Engineer: The target is phage protein U from Hyphomicrobiales: MTLMAFGPVAFEVYPLNPQTTDRATEAGFVEKQVIGRRPPLEFVGDGPEEFNISARLFPAKFGGMSSLAVLDAIRASGVPHILIRGDGVPLGWFCLVQVREKSTYLDPAGVGQIIDVDVSMKRADAPGAQGYVAALMRLL
The starting design is an 88-residue minibinder: SLKFIYYMKEVYKEIEEEYEKEIEKGTGKNSLAKKALELLERIMIITMIEKYGLQIIVSEEDKKAYEELKKAKTLDEFKKILEKYVNQ

Predicted starting complex, target first:
């Protein structure tokens, strides 16, 4: 069961289990100068949009280290990917800004029995034809 | 199918070029080219959702367009189907 998909990475019950998601959207407003009154607001368009996924994996038990490697490659590439919720609703195209890993109960190789992963993304523009095709080809 | 993806790529690129020319002339607002690009983007997203095995939540019209476009056997047939749904 896929709970979230971000490009080629699926967040499922195992191995990369999403625990929480957090979405922030903003609208752009400017204040007009008005003497003796609360400044009125003027709408100037959409502001930034951020999306965060907190997930957990158990590498020794269920694997998932390859998914972390893909997330790191996505971050390093700077290429936006499509974010899709498990009910099939596309949330938009996002660039992966940060991946934080917290490993606990380390084994002798330094690999945690539990890894908590925080993935931070920011909304990006929809890609052109090449970007859509590249995304579709990764799913084949 | 690779054919379907190829058709979407080629038609999208062609219409994108057409739309860019309309913007340069100041005639791109609410154009048929813009509507076609928007529909193609939705169809590409529907394709991704289906490939993930996720539940598809889209309008009945977009679902019909998707099903018809998948059946196109030639680039010209793909374009004709797209025009039909853009002109609604």
């Amino acid at each position: 069961m896929t709970l979230m998909a971000f490009g080629p990475v699926a967040f499922e019950v195992y191995p990369l289990n999403p625990q929480t998601t957090d979405r922030a959207t903003e609208a752009g407003f400017v204040e007009k100068q008005v003497i003796g009154r609360r400044p009125p607001l003027e709408f100037v368009g959409d502001g930034p949009e951020e999306f965060n996924i907190s997930a957990r994996l158990f590498p020794a038990k269920f694997g998932g280290m390859s998914s972390l490697a893909v997330l790191d490659a996505i971050r390093a590439s700077g290429v936006p990917h499509i974010l899709i919720r498990g009910d099939g609703v596309p949330l938009g195209w996002f660039c992966l800004v940060q991946v934080r890993e917290k490993s606990t109960y380390l084994d002798p190789a330094g690999v945690g029995q539990i890894i908590d992963v925080d993935v931070s993304m920011k909304r990006a523009d929809a890609p052109g034809a090449q970007g859509y095709v590249a995304a579709l080809m990764r799913l084949l | 199918s690779l054919k379907f993806i190829y058709y979407m790529k080629e038609v999208y690129k062609e219409i994108e070029e057409e739309y860019e020319k309309e913007i340069e002339k100041g005639t791109g607002k609410n154009s048929l080219a813009k509507k076609a690009l928007e529909l193609l983007e939705r169809i590409m997203i529907i394709t991704m959702i289906e490939k993930y095995g996720l539940q598809i939540i889209v309008s009945e019209e977009d679902k019909k367009a998707y099903e018809e476009l998948k059946k196109a056997k030639t680039l010209d047939e793909f374009k004709k189907i797209l025009e039909k749904y853009v002109n609604q």
Where do they meet?

Analyst: The site is largely nonpolar. The binder's first helix lies along a target helix bearing A129, V133 and L136. Its second helix spans that helix and the target's strand residues I82, I84 and W93, and the following loop reaches target G86 to G88. All structures and binding outcomes here are computed rather than measured. Each variant is compared with the parent sequence, the best design so far.

Engineer: So if I introduce Y52→F, does predicted binding go down?

Analyst: Yes, it drops. Y52, in the binder's second helix, touches target A5, G7, I84 and L139 and hydrogen-bonds to the G7 backbone. Phenylalanine keeps the ring but lacks the hydroxyl, and the variant has no reliable pose, suggesting that this bond matters.

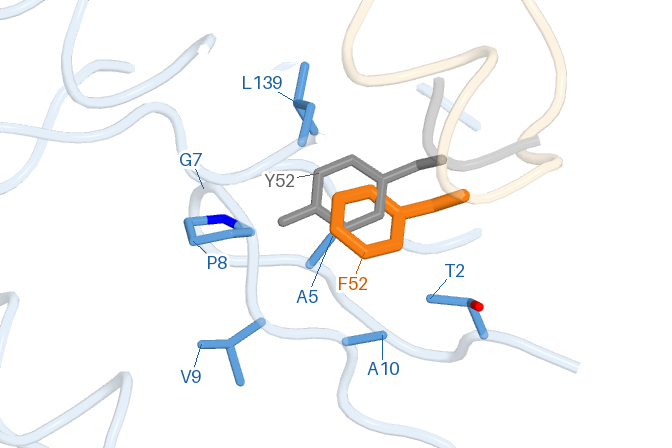
Y52→F near target A5, G7 and L139, with the old side chain gray, the new one orange and target residues blue. The close-ups each come from a single predicted structure, whose polar contacts are dashed; the text follows the consensus of the predictions, so the two can differ.

Engineer: If the binder carried Y52→I, would its modelled binding get stronger?

Analyst: No, it is expected to weaken instead, and its placement becomes uncertain. Isoleucine has neither ring nor hydroxyl, so nonpolar bulk alone seems insufficient beside the target's G7 backbone.

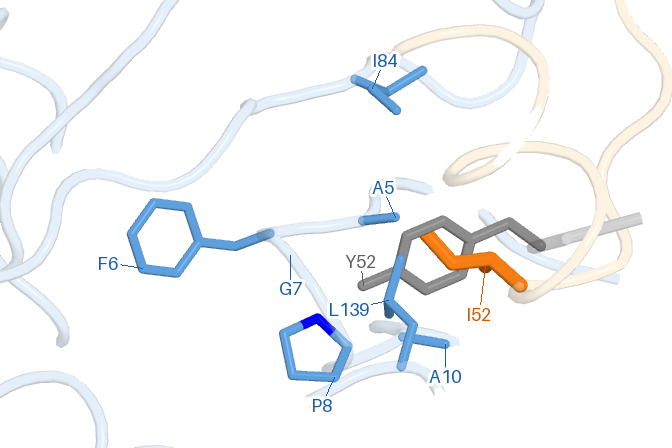
Y52→I beside target A5, G7, P8 and I84.

Engineer: Is the K51→R variant predicted to be the better binder?

Analyst: No, predicted worse. Binder K51, on the second helix, rests against target L139 and L140. Arginine preserves the charge with a broader tip, but without a dependable pose the cause is unclear.

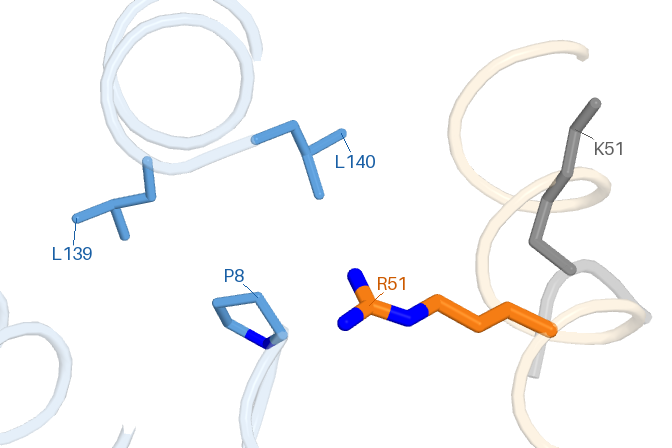
K51→R with target P8, L139 and L140.

Engineer: Is L54→N with I57→V predicted to be affinity-enhancing, affinity-reducing or neutral?

Analyst: Strongly affinity-reducing in the prediction, with no settled pose. In the parent's loop, L54 touches target T2, I84, G86 and G88, while I57 meets target D87. A polar amide may suit the leucine's niche poorly, though either replacement could be responsible.

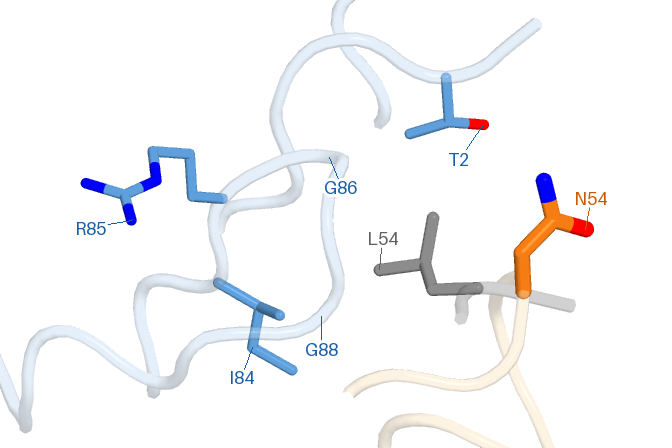
L54→N, overlaid on the parent's pose, near target T2, I84 and G86.

Engineer: Weaker or stronger in prediction: the binder with Y12→I and I57→N?

Analyst: Stronger, and this becomes the parent sequence. On the first helix, I12 keeps the tyrosine's contact with target A129, while loop residue 57 moves from target D87 to G88 and V89. Binder E41 gains a hydrogen bond to target W93, and Y52 one to the target's P8 backbone, although some packing goes, including binder M48 against target W93. Neither replacement can be credited alone.

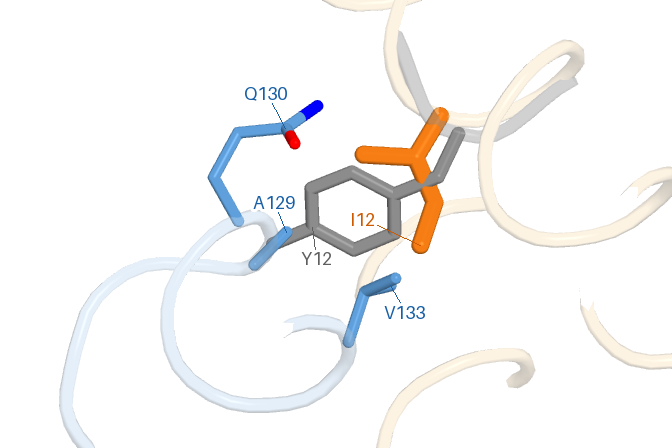
Y12→I near target A129, Q130 and V133, with the old binder overlaid on the new pose.

Engineer: If I introduce M44→Q, does computed binding go down?

Analyst: Yes, it drops sharply, leaving no trustworthy pose. From the second helix, binder M44 lies against target Y132, V133 and L136. Glutamine is similar in length, but burying its amide on that hydrophobic surface is probably costly.

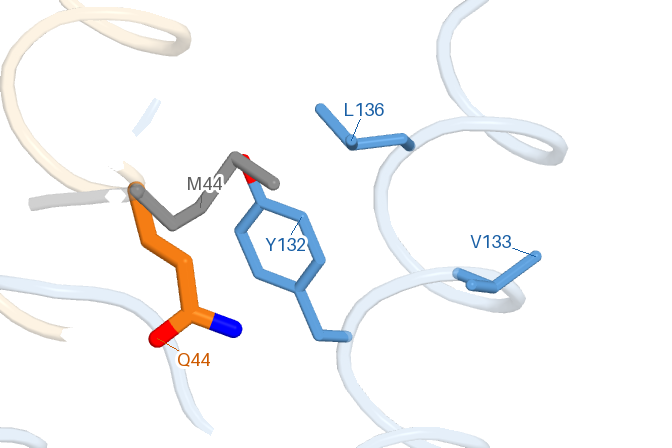
M44→Q facing target Y132, V133 and L136.

Engineer: If the binder carried I45→L and M48→W, would predicted binding get stronger?

Analyst: No, it would weaken greatly. Both sit on the second helix, I45 against target I82, P90 and W93, and M48 against target A135, L136 and L139. The bulky indole or the altered branching may crowd this region, but the variant's placement is too uncertain to tell.

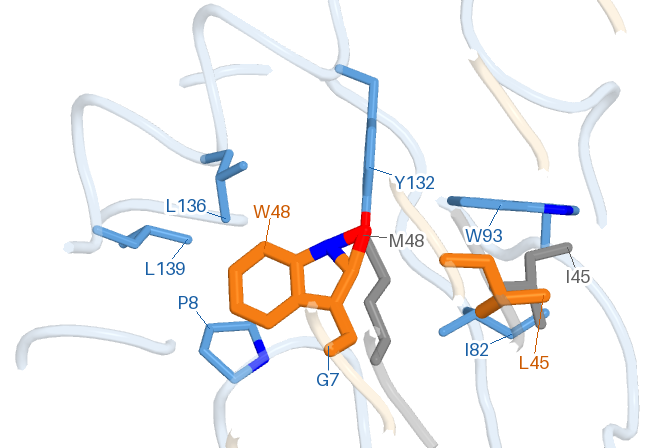
I45→L and M48→W among target I82, W93, L136 and L139.

Engineer: Is the variant with K9→T and M44→F predicted to be the better binder?

Analyst: Yes, predicted better, and both carry forward. T9, on the first helix, keeps target V133 and adds L136. Binder F44 leaves target V133, retains Y132 and L136, and reaches W93, A135 and L139. An aromatic ring plausibly suits these aromatic and aliphatic neighbours, but the pose also shifts, and the two contributions cannot be separated.

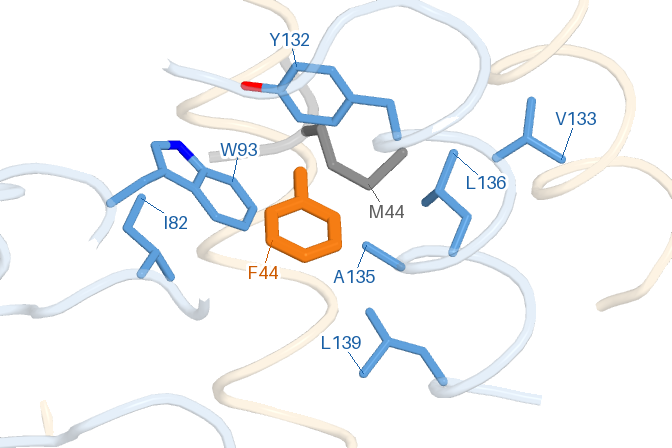
M44→F among target W93, Y132, A135 and L136.

Engineer: How would you classify K51→N for expected affinity: enhancing, reducing or neutral?

Analyst: About neutral, so the parent sequence stays. Asparagine still touches target L139 but loses the lysine's hydrogen bond to the target's L140 backbone. The binder shifts, trading some contacts for others. A positive charge seems dispensable here.

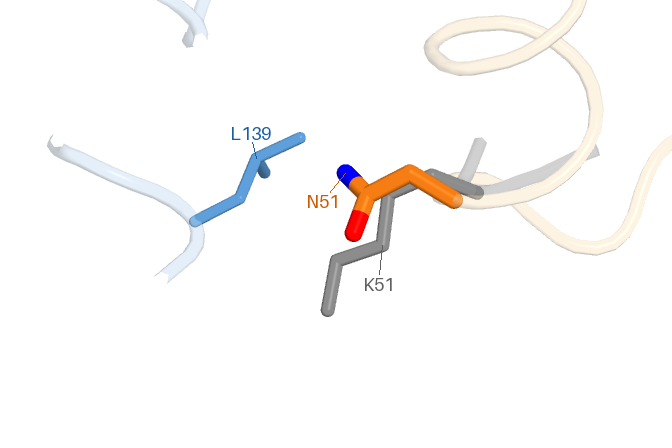
K51→N beside target L139, with the old binder overlaid on the new pose.

Engineer: Weaker or stronger, as modelled: the binder with E41→Y?

Analyst: Stronger, giving a new parent sequence. On the second helix, E41 touches target I82 and Y132 and hydrogen-bonds to W93 and Y132. Tyrosine keeps only the packing against Y132, while binder L54 gains target A5 and A10. An uncharged ring may suit this nonpolar patch, but the contacts alone don't explain the gain.

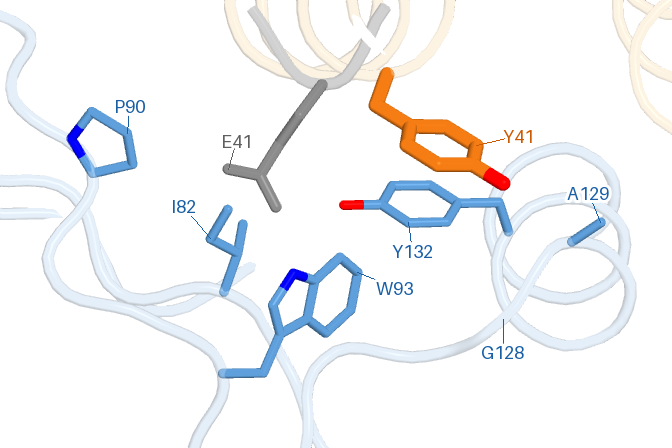
E41→Y near target I82, W93 and Y132.

Engineer: So if I introduce I56→F, does predicted binding go down?

Analyst: No, it goes up, and F56 is kept. In the binder's loop, I56 touches target T2, I84 and G86, whereas phenylalanine finds no lasting partner. The benefit may be indirect: binder I5 gains target L139, binder T9 gains target M137, and Y41 hydrogen-bonds to the target's A129 backbone, though other contacts with target L139 disappear.

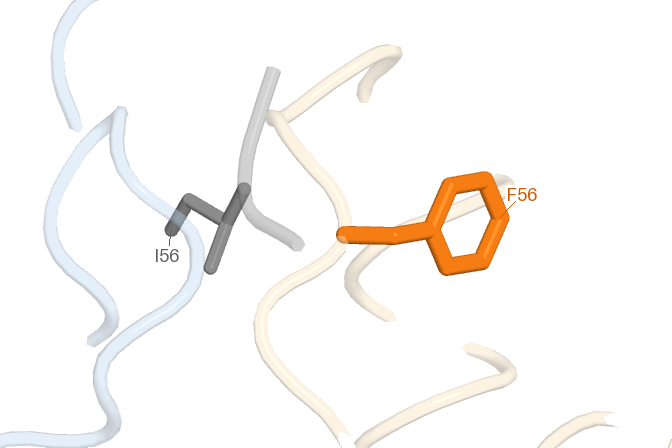
I56→F, with the old binder overlaid on the new pose and no target residue close enough to draw.

Engineer: With K51→M and N57→H, would modelled binding get stronger?

Analyst: No, it would be far weaker, with no clear docking arrangement. In the parent, K51 meets target L139 and N57 meets target G88. Histidine's ring may fit that target loop poorly, but methionine could equally be the cause.

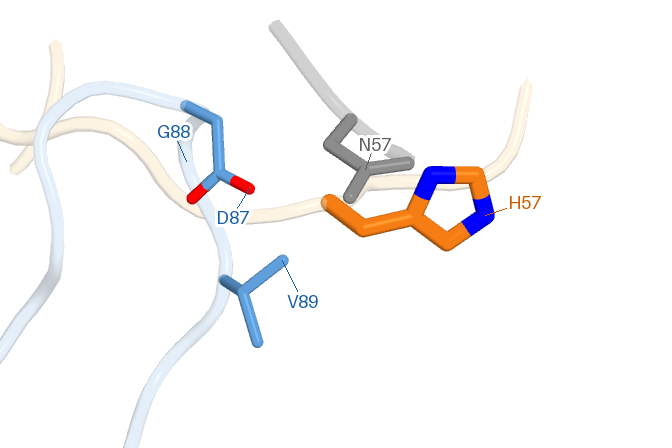
N57→H, overlaid on the parent's pose, beside target D87, G88 and V89.

Engineer: Is the variant with Y41→Q and F44→A predicted to bind better?

Analyst: No, predicted far worse. Binder residue 41 gives up target A129 and Y132 for a hydrogen bond to the target's P127 backbone. Alanine at 44 still touches target Y132 and L136 but loses I82, W93 and A135. Removing both rings probably leaves the interface underfilled.

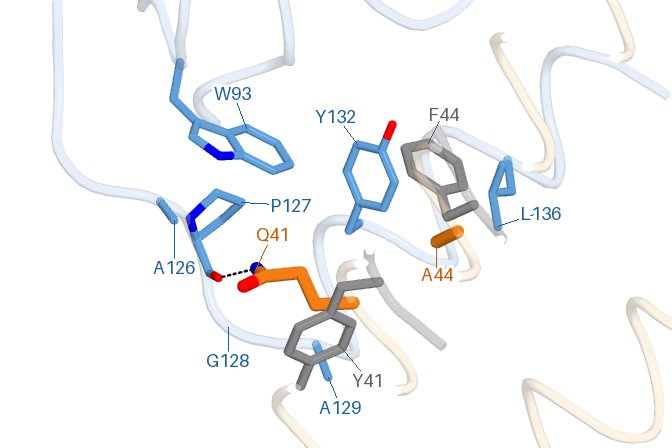
Y41→Q and F44→A near target W93, P127, A129 and Y132.

Engineer: Classify L2→V with I45→V by its predicted effect on affinity.

Analyst: Affinity-reducing. On the first helix, V2 retains the leucine's contact with target L140. Binder V45 keeps target P90 but loses I82, so its shorter reach is a plausible cause, though the pairing prevents a firm assignment.

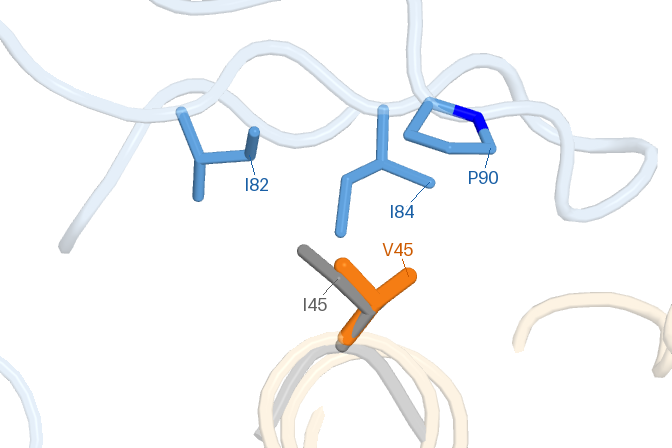
I45→V beside target I82, I84 and P90.

Engineer: Weaker or stronger in prediction: the binder with Y52→R?

Analyst: Much weaker, with no convincing pose. The parent's Y52 nestles against target A5, P8 and A10 and hydrogen-bonds to the G7 and P8 backbones, while its own backbone bonds to target T2. Arginine can donate hydrogen bonds, but its flexible, charged chain is presumably a poor substitute for a hydroxyl on a rigid ring.

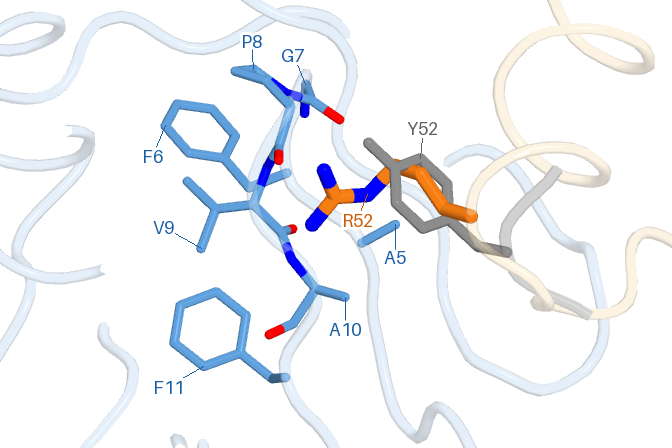
Y52→R, overlaid on the parent's pose, near target A5, G7, P8 and A10.

Engineer: If I introduce L54→G, does computed binding go down?

Analyst: Yes, steeply, and the binder cannot be placed reliably. Its L54 covers target T2, I84 and G86. Glycine removes that side chain and may loosen the loop. A need for hydrophobic bulk would also fit the earlier variant containing N54.

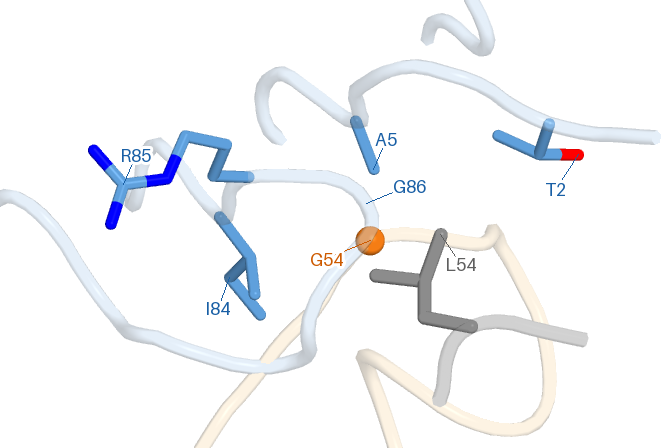
L54→G, overlaid on the parent's pose, near target T2, I84 and G86.

Engineer: Which design comes out best overall?

Analyst: The one carrying K9→T, Y12→I, E41→Y, M44→F, I56→F and I57→N. It has a confidently modelled interface and is predicted to bind far better than the start: SLKFIYYMTEVIKEIEEEYEKEIEKGTGKNSLAKKALELLYRIFIITMIEKYGLQFNVSEEDKKAYEELKKAKTLDEFKKILEKYVNQ

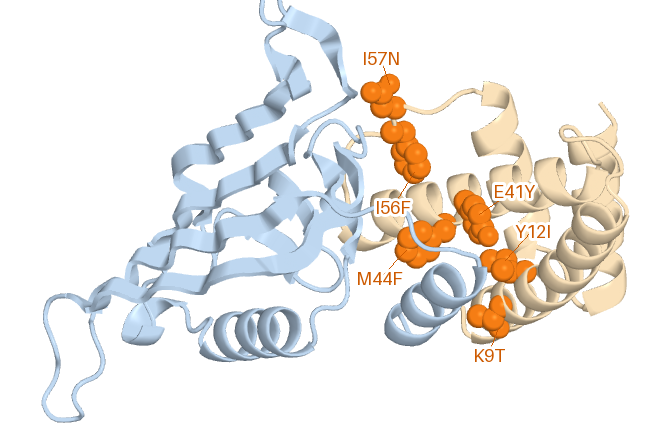
The final complex, with the target pale blue, the binder pale orange and side chains that differ from the start as orange spheres.

Engineer: What does this target want from a binder?

Analyst: The predictions favor a hydrophobic face on the second helix: aromatic Y41 and F44 around target Y132, with I45 and M48 over target I82. They favor tyrosine at 52, pairing a ring with hydrogen bonds to the target's G7 and P8 backbones, and leucine at 54 against target I84. Binder I5, T9 and I12 line the target helix, N57 meets target G88, and F56 helps without a steady contact.

They disfavor glutamine at 44, arginine at 51, glycine at 54, and phenylalanine, isoleucine or arginine at 52. Paired replacements also caution, less specifically, against removing the rings at 41 and 44, reshaping 45, enlarging 48 or making 54 polar.